A nanobody against a bacterial tetratricopeptide repeat protein

The binder covers a largely helical surface of a tetratricopeptide repeat protein from Bacteroidota, where methionines and a phenylalanine lie among polar and charged side chains.

Target sequence: MTYTACNTSTKEVESHANTTQTESSTSNTDTQSTGSDAEIDEALANIEKGMVEGNMDLVMGGGIQKLLAVVRQDSNNVRAIYHLGLFSIESGQLEKAEKRFEKLILLQPENQEYQKTLADIREKLEKK

Starting nanobody: QVQLVESGGGLVQAGGSLRLSCTASGYTSNIFRMAWYRQAPGKERELVAAITGRRRTNYADSVKGRFTISRDNTKNTVSLQMDSLKPEDTAVYYCNAVRINDGTYRAEQFWGQGTQVTVSS

Predicted starting complex, target first:
């Protein structure tokens, strides 16, 4: 198995907000996968593979562009928005990252990770 | 246009250490990833280590535990600390930077001219 990181705590399930039942669970319990989840899973796998291989066309075309397509079809898709937000931080696109995390907080207002991340983004924006 | 200037290569005995440095200049906003690649004679260029703006790192299996990549975003500098060097590490080492275009999401890649590292037995 390629070492796409096991989906410990990063695979968020909207209906549960906390995907704890998938920790070390059998593979057949991932009933929340949908067409969008399958596209997101593929995009994330392509990003990981491209980063390991240094293949930026795979990262951008097979990964980031697929996540963007998911958000175009479902503007409230928390998983896709979250990973696009992380990419925006990684690429120094802090204004885009701020907007994405503001959206995430509107969708899941009690998520402390999103609130902390937004605060960090805003601190970096103030420092320019 | 981003320009990359490498330094720190040279000749060292097996077991020794070297530190490579690469400084980016020009239009350096939105640099997503900086990396070191290497190419030995007769071999394909391979990724050695990479680091993103969030300081996520990736290392080739052959260098894990011996090499450490680091990045100074204020000076636009990436460094590669190479410890416990082996003759198999002999190669030309190239600095690479990936910049993301804001509007198009295109990755633009830039390369240094390379610096020779030679590890004698």
């Amino acid at each position: 198995m390629t070492y796409t990181a096991c989906n410990t705590s990063t695979k968020e399930v909207e209906s549960h907000a906390n995907t704890t039942q998938t920790e070390s669970s059998t593979s057949n319990t991932d009933t929340q996968s949908t067409g969008s989840d399958a596209e997101i899973d593929e995009a994330l796998a392509n990003i990981e593979k491209g980063m390991v291989e240094g293949n930026m066309d795979l990262v951008m075309g097979g990964g980031i562009q697929k996540l963007l397509a998911v958000v175009r079809q479902d503007s409230n898709n928390v998983r896709a928005i979250y990973h696009l937000g992380l990419f925006s931080i990684e690429s120094g696109q802090l204004e885009k990252a701020e907007k994405r995390f503001e959206k995430l907080i509107l969708l899941q207002p009690e998520n402390q990770e999103y609130q902390k991340t937004l605060a960090d983004i805003r601190e970096k924006l103030e420092k320019k | 246009q981003v320009q990359l200037v490498e330094s720190g290569g040279g000749l060292v005995q097996a077991g020794g250490s070297l530190r490579l440095s690469c400084t980016a200049s020009g239009y350096t906003s939105n640099i997503f990833r900086m990396a070191w690649y290497r190419q030995a004679p007769g071999k394909e260029r391979e990724l050695v280590a990479a680091i993103t703006g969030r300081r996520r790192t990736n290392y080739a299996d052959s260098v894990k535990g011996r090499f450490t990549i680091s990045r100074d975003n204020t000076k636009n500098t990436v460094s590669l600390q190479m410890d416990s060097l082996k003759p198999e590490d002999t190669a030309v080492y190239y600095c690479n930077a990936v910049r993301i275009n804001d509007g198009t999401y295109r990755a633009e890649q830039f390369w240094g001219q390379g610096t020779q590292v030679t590890v004698s037995s």

Residues are numbered sequentially along each chain, with no antibody scheme. All structures and binding outcomes here are computed predictions rather than measurements. Each variant is made from the parent, the best design so far.

At the start, the binder's CDR1 sets F32 against target M51, F87, E90 and S91, while its R33 hydrogen-bonds to the backbone of target M51. CDR2 gathers around target E90, and CDR3 covers target M56, M60, I64, L68 and F87.

Variant 1. Predicted affinity after R56Y in CDR2 and D102Q in CDR3 stands far below the parent's. R56 only grazes target E90, whereas the tyrosine hydrogen-bonds to target E48 and meets M51. Q102 keeps the backbone bond to target K96 and adds contact with Q93. However, binder R33 and T52 lose their hydrogen bonds to target M51 and E90, which may outweigh the gains.

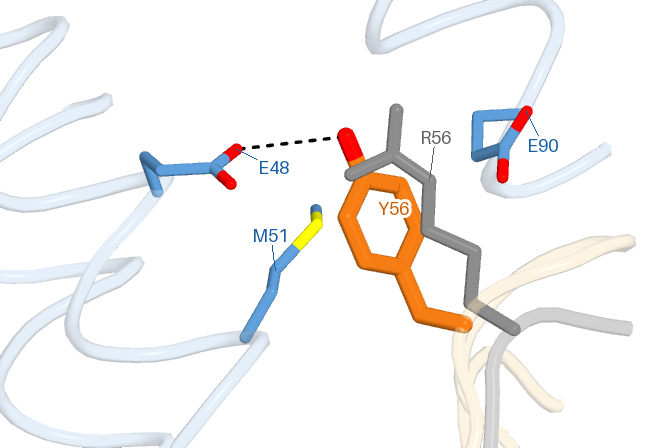
R56Y near target E48, M51 and E90, with the old binder laid onto the new pose; old side chains are gray, new ones orange and target residues blue. Throughout, dashed lines are the polar contacts of just the one model drawn; the text counts only contacts that most of the models share.

Variant 2. Under F32L in CDR1, modelled binding is improved. Leucine touches the same target residues as phenylalanine: M51, F87, E90 and S91. Binder D102 gains a salt bridge to target K96, and binder A107 replaces R33 against target M56. The smaller hydrophobic side chain may let the loops settle more comfortably. F32L is carried forward.

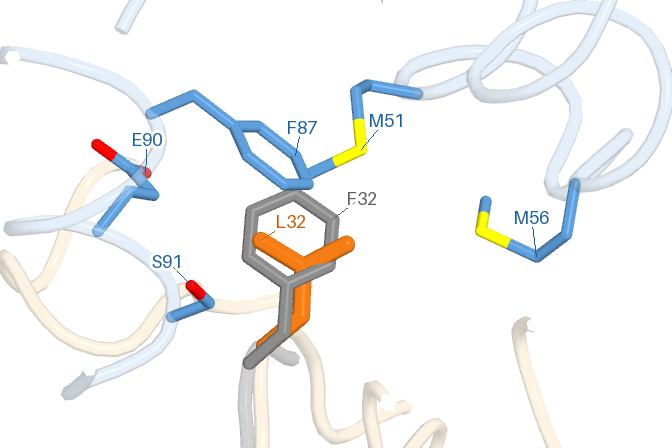
F32L among target M51, F87, E90 and S91.

Variant 3. Carrying D102S and Y105F in CDR3, the nanobody is expected to bind more weakly than the parent. Serine keeps the backbone bond to target K96 but lacks the charge for a salt bridge. The ring at 105, without its hydroxyl, stays on target M60 and I64 but trades L68 for Q93 and K96. The lost charge pair is a plausible cause, though neither mutation is isolated.

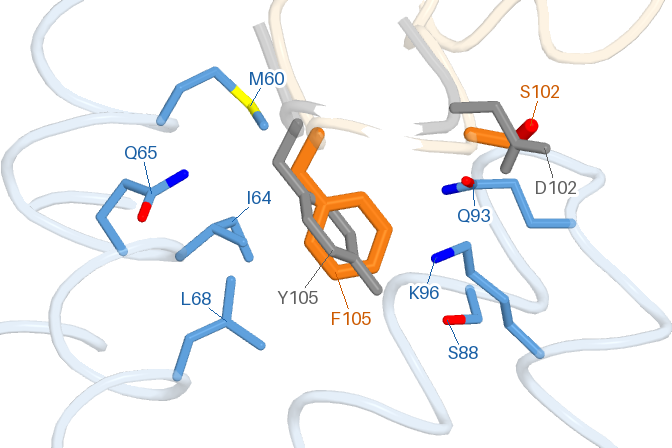
D102S and Y105F near target M60, I64, Q93 and K96.

Variant 4. With R33L in CDR1 and Y105F, the modelled complex weakens greatly. No reliable placement emerges, so the new contacts are unknown. Leucine's side chain cannot replace arginine's hydrogen bond to the target M51 backbone, which may matter, but Y105F could share the blame.

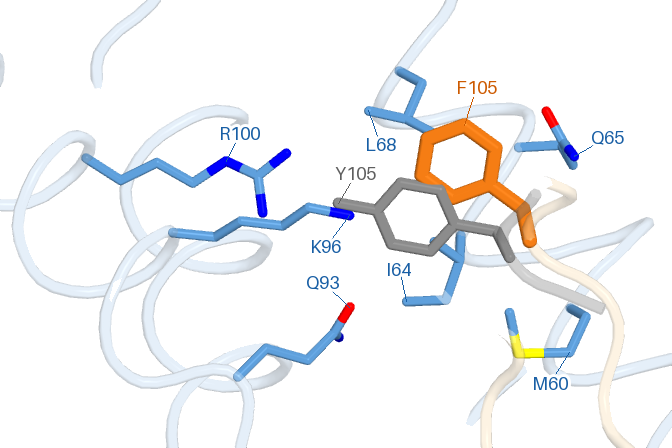
Y105F with target M60, I64, L68 and K96.

Variant 5. For I100L and Y105P in CDR3, the prediction is strongly unfavorable. Leucine retains isoleucine's contacts with target M60, F87 and S91. Proline gives up tyrosine's hold on target M60, I64 and L68 and meets only Q65, while binder D102 loses its backbone bond to target K96. Proline probably both removes hydrophobic coverage and constrains the loop.

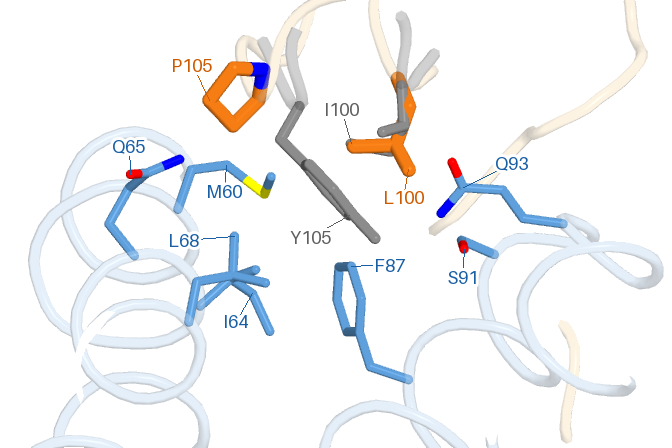
I100L and Y105P near target M60, Q65, L68 and F87.

Variant 6. Computed affinity after G53D in CDR2 falls far below the parent's. The glycine lightly brushes target E90, and the variant has no dependable bound arrangement. Aspartate would bring bulk and negative charge next to that glutamate, a likely mismatch.

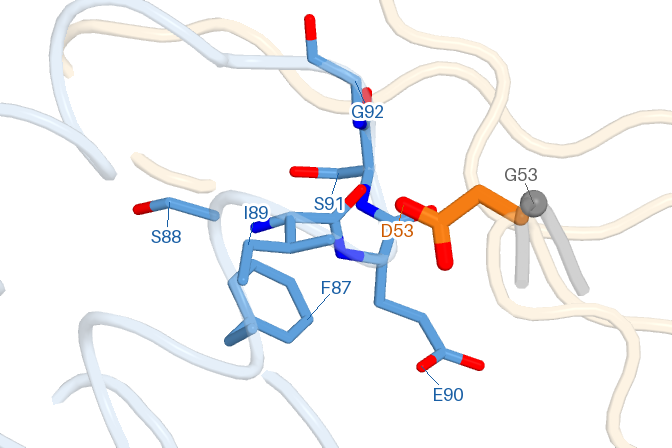
G53D laid onto the parent's pose, near target I89, E90 and S91.

Variant 7. Under G53S, predicted binding is severely impaired. Serine gains a hydrogen bond to the backbone of target E90, but binder T52 loses its hold on E90 and binder R54 leaves target I89. Since even a small neutral replacement fares badly, this position seems to need glycine's compactness or backbone freedom.

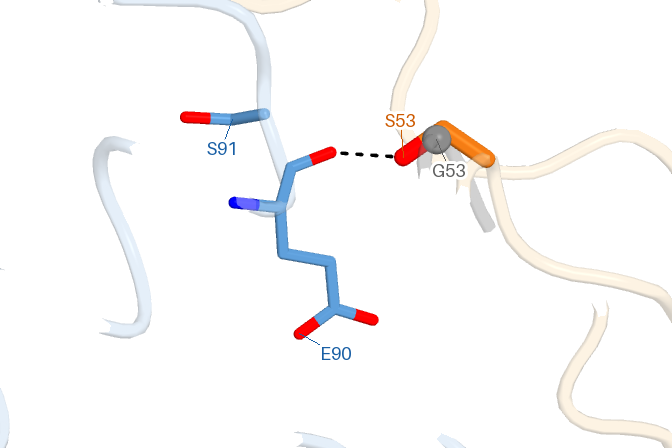
G53S beside target E90 and S91.

Variant 8. Carrying R33Y, the nanobody is predicted to be a much weaker binder. Tyrosine rests against target M51 and M56 but does not reproduce arginine's hydrogen bond to the M51 backbone. New contacts elsewhere with target V52 and E53 do not compensate, suggesting that this polar anchor matters more than added surface.

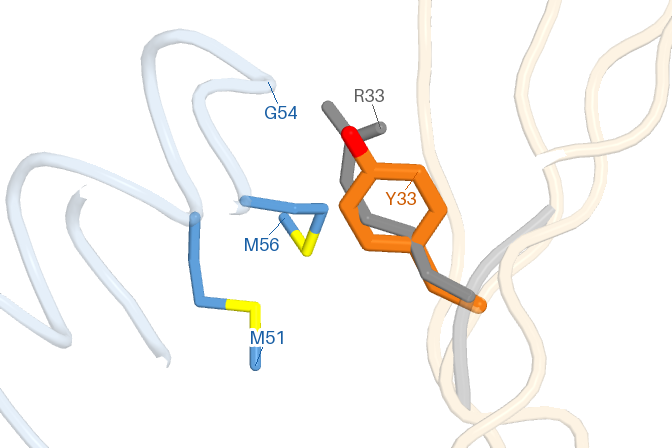
R33Y near target M51, G54 and M56, with the old binder laid onto the new pose.

Variant 9. Owing to I100T and Y105W, the computed complex weakens sharply. Threonine keeps target M60 but loses F87 and S91. Tryptophan lies against target G61 and Q65 in place of tyrosine's hydrophobic partners, and binder R33 loses its packing against target M51. Poorer nonpolar contact may contribute, but the two mutations cannot be separated.

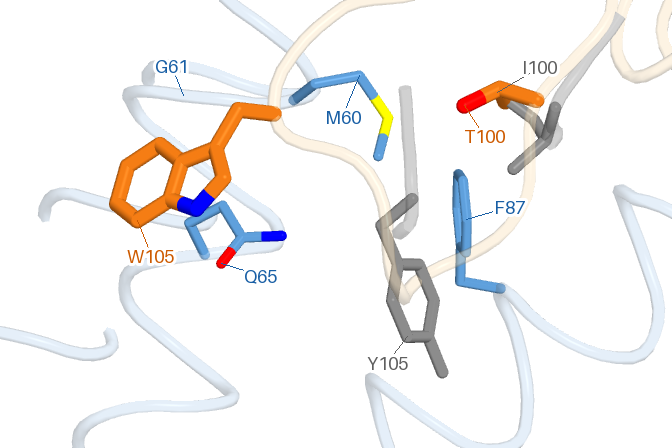
I100T and Y105W near target M60, G61, Q65 and F87, with the old binder laid onto the new pose.

Variant 10. For R54D in CDR2, the predicted effect on binding is unfavorable. Arginine lies against target I89 and E90. Aspartate loses I89 and puts its negative charge close to that of E90, so repulsion is the likely explanation.

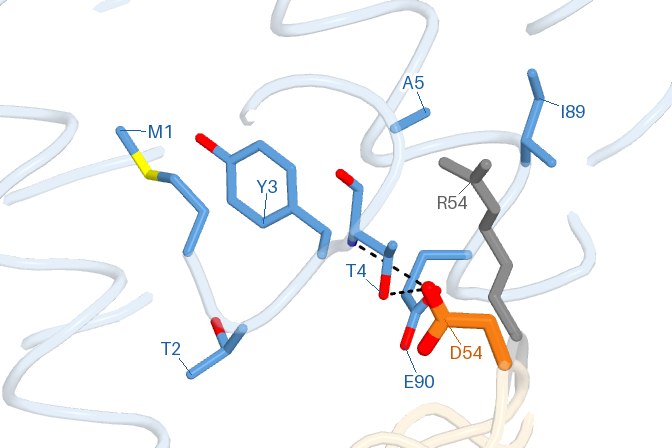
R54D with target I89, E90 and the target's N-terminal residues.

Variant 11. Modelled affinity after L32I stands far below the parent's. Isoleucine keeps target M51 but loses F87, E90 and S91, and contacts made by binder T52, R54 and D102 also slip. The two side chains are isomers, so shape probably matters: isoleucine branches nearer the backbone and may seat the loop differently.

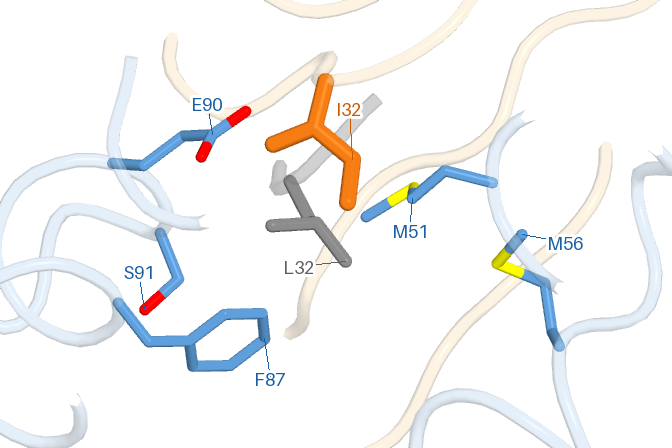
L32I with target M51, F87, E90 and S91.

Variant 12. Under R33Y and D102S, computed binding is greatly impaired. Tyrosine again meets target M51 and M56 without the backbone hydrogen bond. Serine exchanges the salt bridge to target K96 for a hydrogen bond to Q93. R33Y alone is already very costly, so serine's share is unclear.

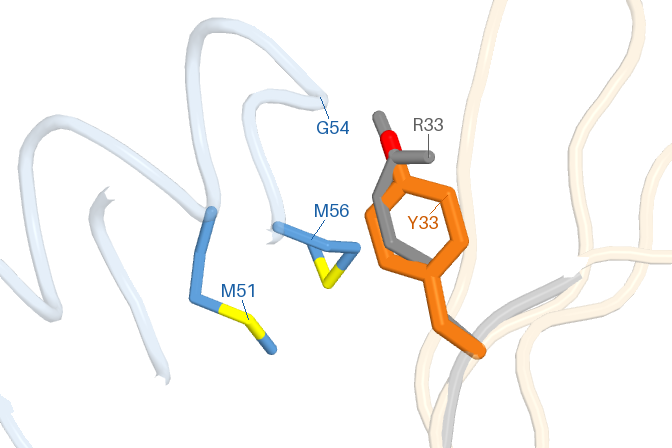
R33Y beside target M51, G54 and M56, with the old binder laid onto the new pose.

Variant 13. Carrying L32I and Y105N, the nanobody is expected to bind far more weakly. Position 32 loses target F87, and asparagine only skims target M60, Q93 and K96, whereas tyrosine covers M60, I64 and L68. The binder shifts, and its T52 lets go of target E90. Given variant 11, L32I could suffice to explain the decline.

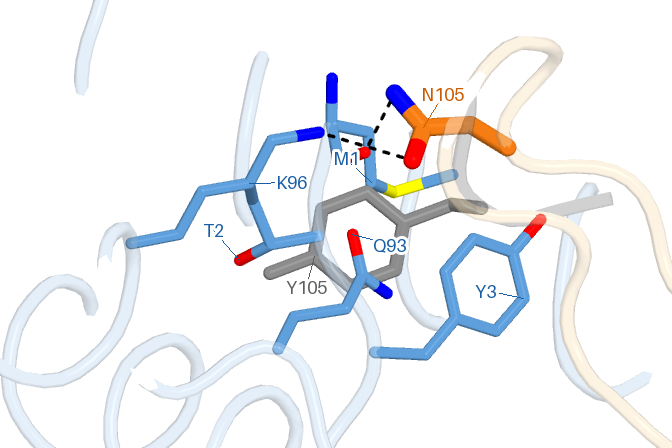
Y105N with target Q93, K96 and the target's N-terminus, the old binder laid onto the new pose.

Variant 14. Owing to I100A and N101S in CDR3, the predicted complex strengthens. Alanine keeps target M60 and releases F87 and S91, while serine meets target Q93 where asparagine has no steady partner. The binder shifts, and its N30 hydrogen-bonds to the backbone of target S91. Binder D102 loses its backbone bond to target K96, but now hydrogen-bonds to Q65 and Q93 and forms salt bridges with K96 and R100. Smaller side chains may permit this polar network, though I100T sheds the same contacts in variant 9, and neither mutation can take sole credit. Both are carried forward.

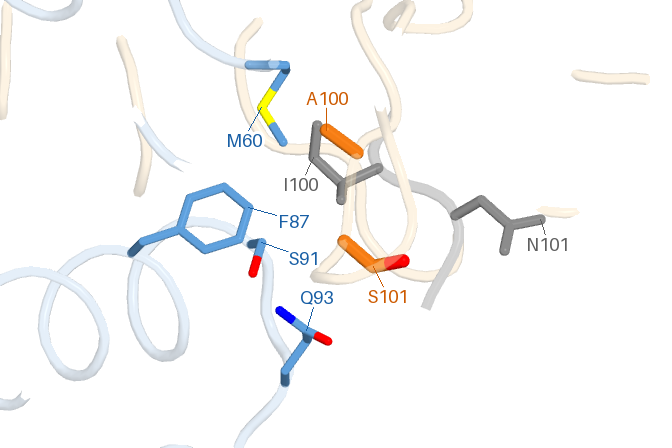
I100A and N101S near target M60, F87, S91 and Q93.

Variant 15. For R33F and D102Y, the prediction is strongly unfavorable against the new parent. The variant cannot be placed with any certainty. Phenylalanine cannot supply arginine's hydrogen bond to target M51, nor tyrosine the salt bridges to target K96 and R100, so two anchors are probably lost together.

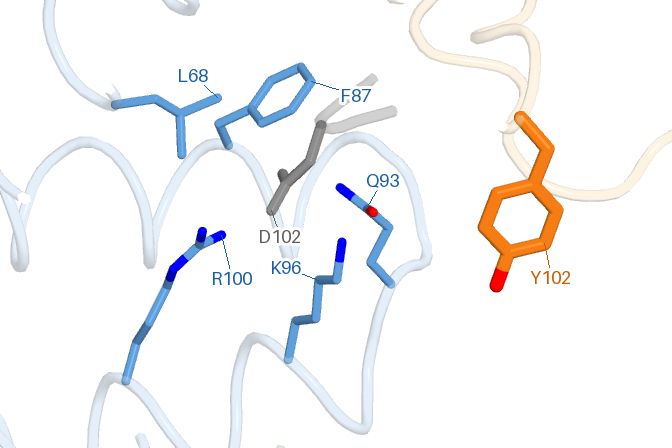
D102Y laid onto the parent's pose, near target L68, Q93, K96 and R100.

Variant 16. Predicted affinity after T52Y in CDR2 lies far below the parent's. Threonine touches target M51 and E90, while tyrosine keeps only M51. Binder R56 gains a salt bridge to target E48, but binder N30, R33 and D102 lose contacts with target S91, M56 and L68, respectively. The ring may be too bulky for this seat.

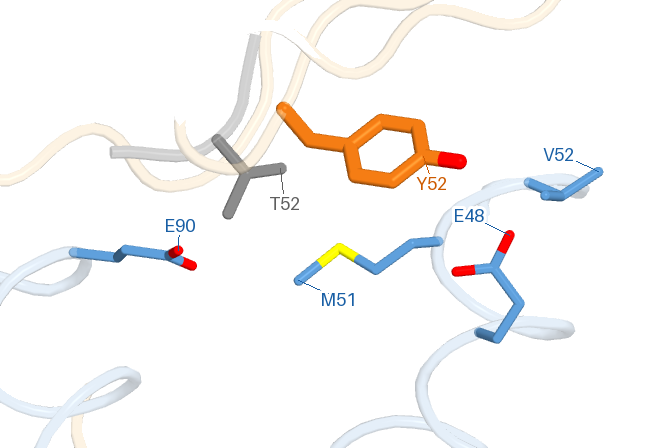
T52Y near target E48, M51, V52 and E90.

Variant 17. Under L32I and D102P, modelled binding is severely impaired. Position 32 trades target E90 for M51. Proline merely touches target Q93, losing aspartate's hydrogen bonds and salt bridges. The binder shifts and its Y105 returns to target M60, I64 and L68, which apparently cannot make up for the losses.

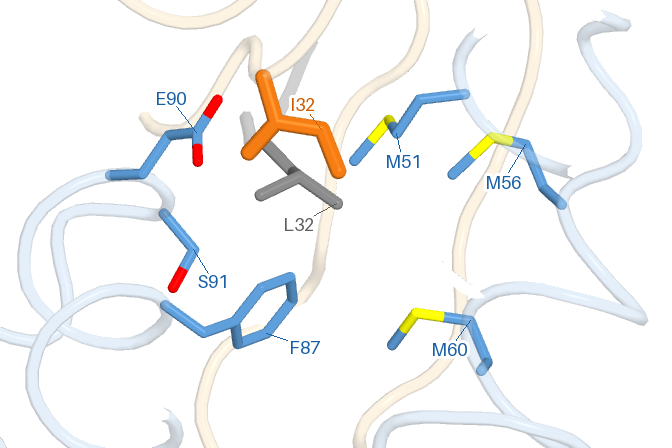
L32I among target M51, F87, E90 and S91.

The best design is variant 14, which carries F32L, I100A and N101S. It is predicted to bind far better than the starting nanobody, and its interface is modelled with confidence.

Final sequence: QVQLVESGGGLVQAGGSLRLSCTASGYTSNILRMAWYRQAPGKERELVAAITGRRRTNYADSVKGRFTISRDNTKNTVSLQMDSLKPEDTAVYYCNAVRASDGTYRAEQFWGQGTQVTVSS

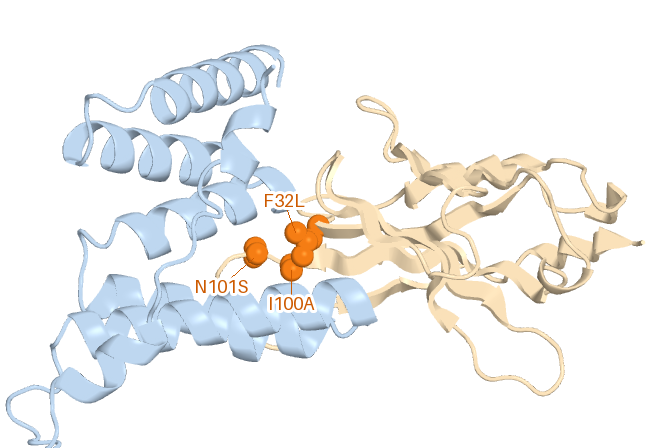
The final complex, with the target pale blue, the binder pale orange and the side chains changed by F32L, I100A and N101S as orange spheres.

In the binder's CDR1, the predictions favor leucine at 32 against target F87, E90 and S91, and arginine at 33 to bond with the target M51 backbone. In CDR2, around target E90, they favor a compact threonine at 52, glycine at 53 and arginine over aspartate at 54. In CDR3, they favor alanine and serine together at 100 and 101, with aspartate at 102 facing target K96 and R100. Tyrosine remains the preferred choice at 105, although both 102 and 105 are changed only alongside other mutations.

The predictions argue against isoleucine at 32, aromatic rings at 33 or 52, negative charge beside target E90 and, less certainly, proline at 102 or 105. Across this surface, a new contact seldom appears to pay for disturbing the anchors around it.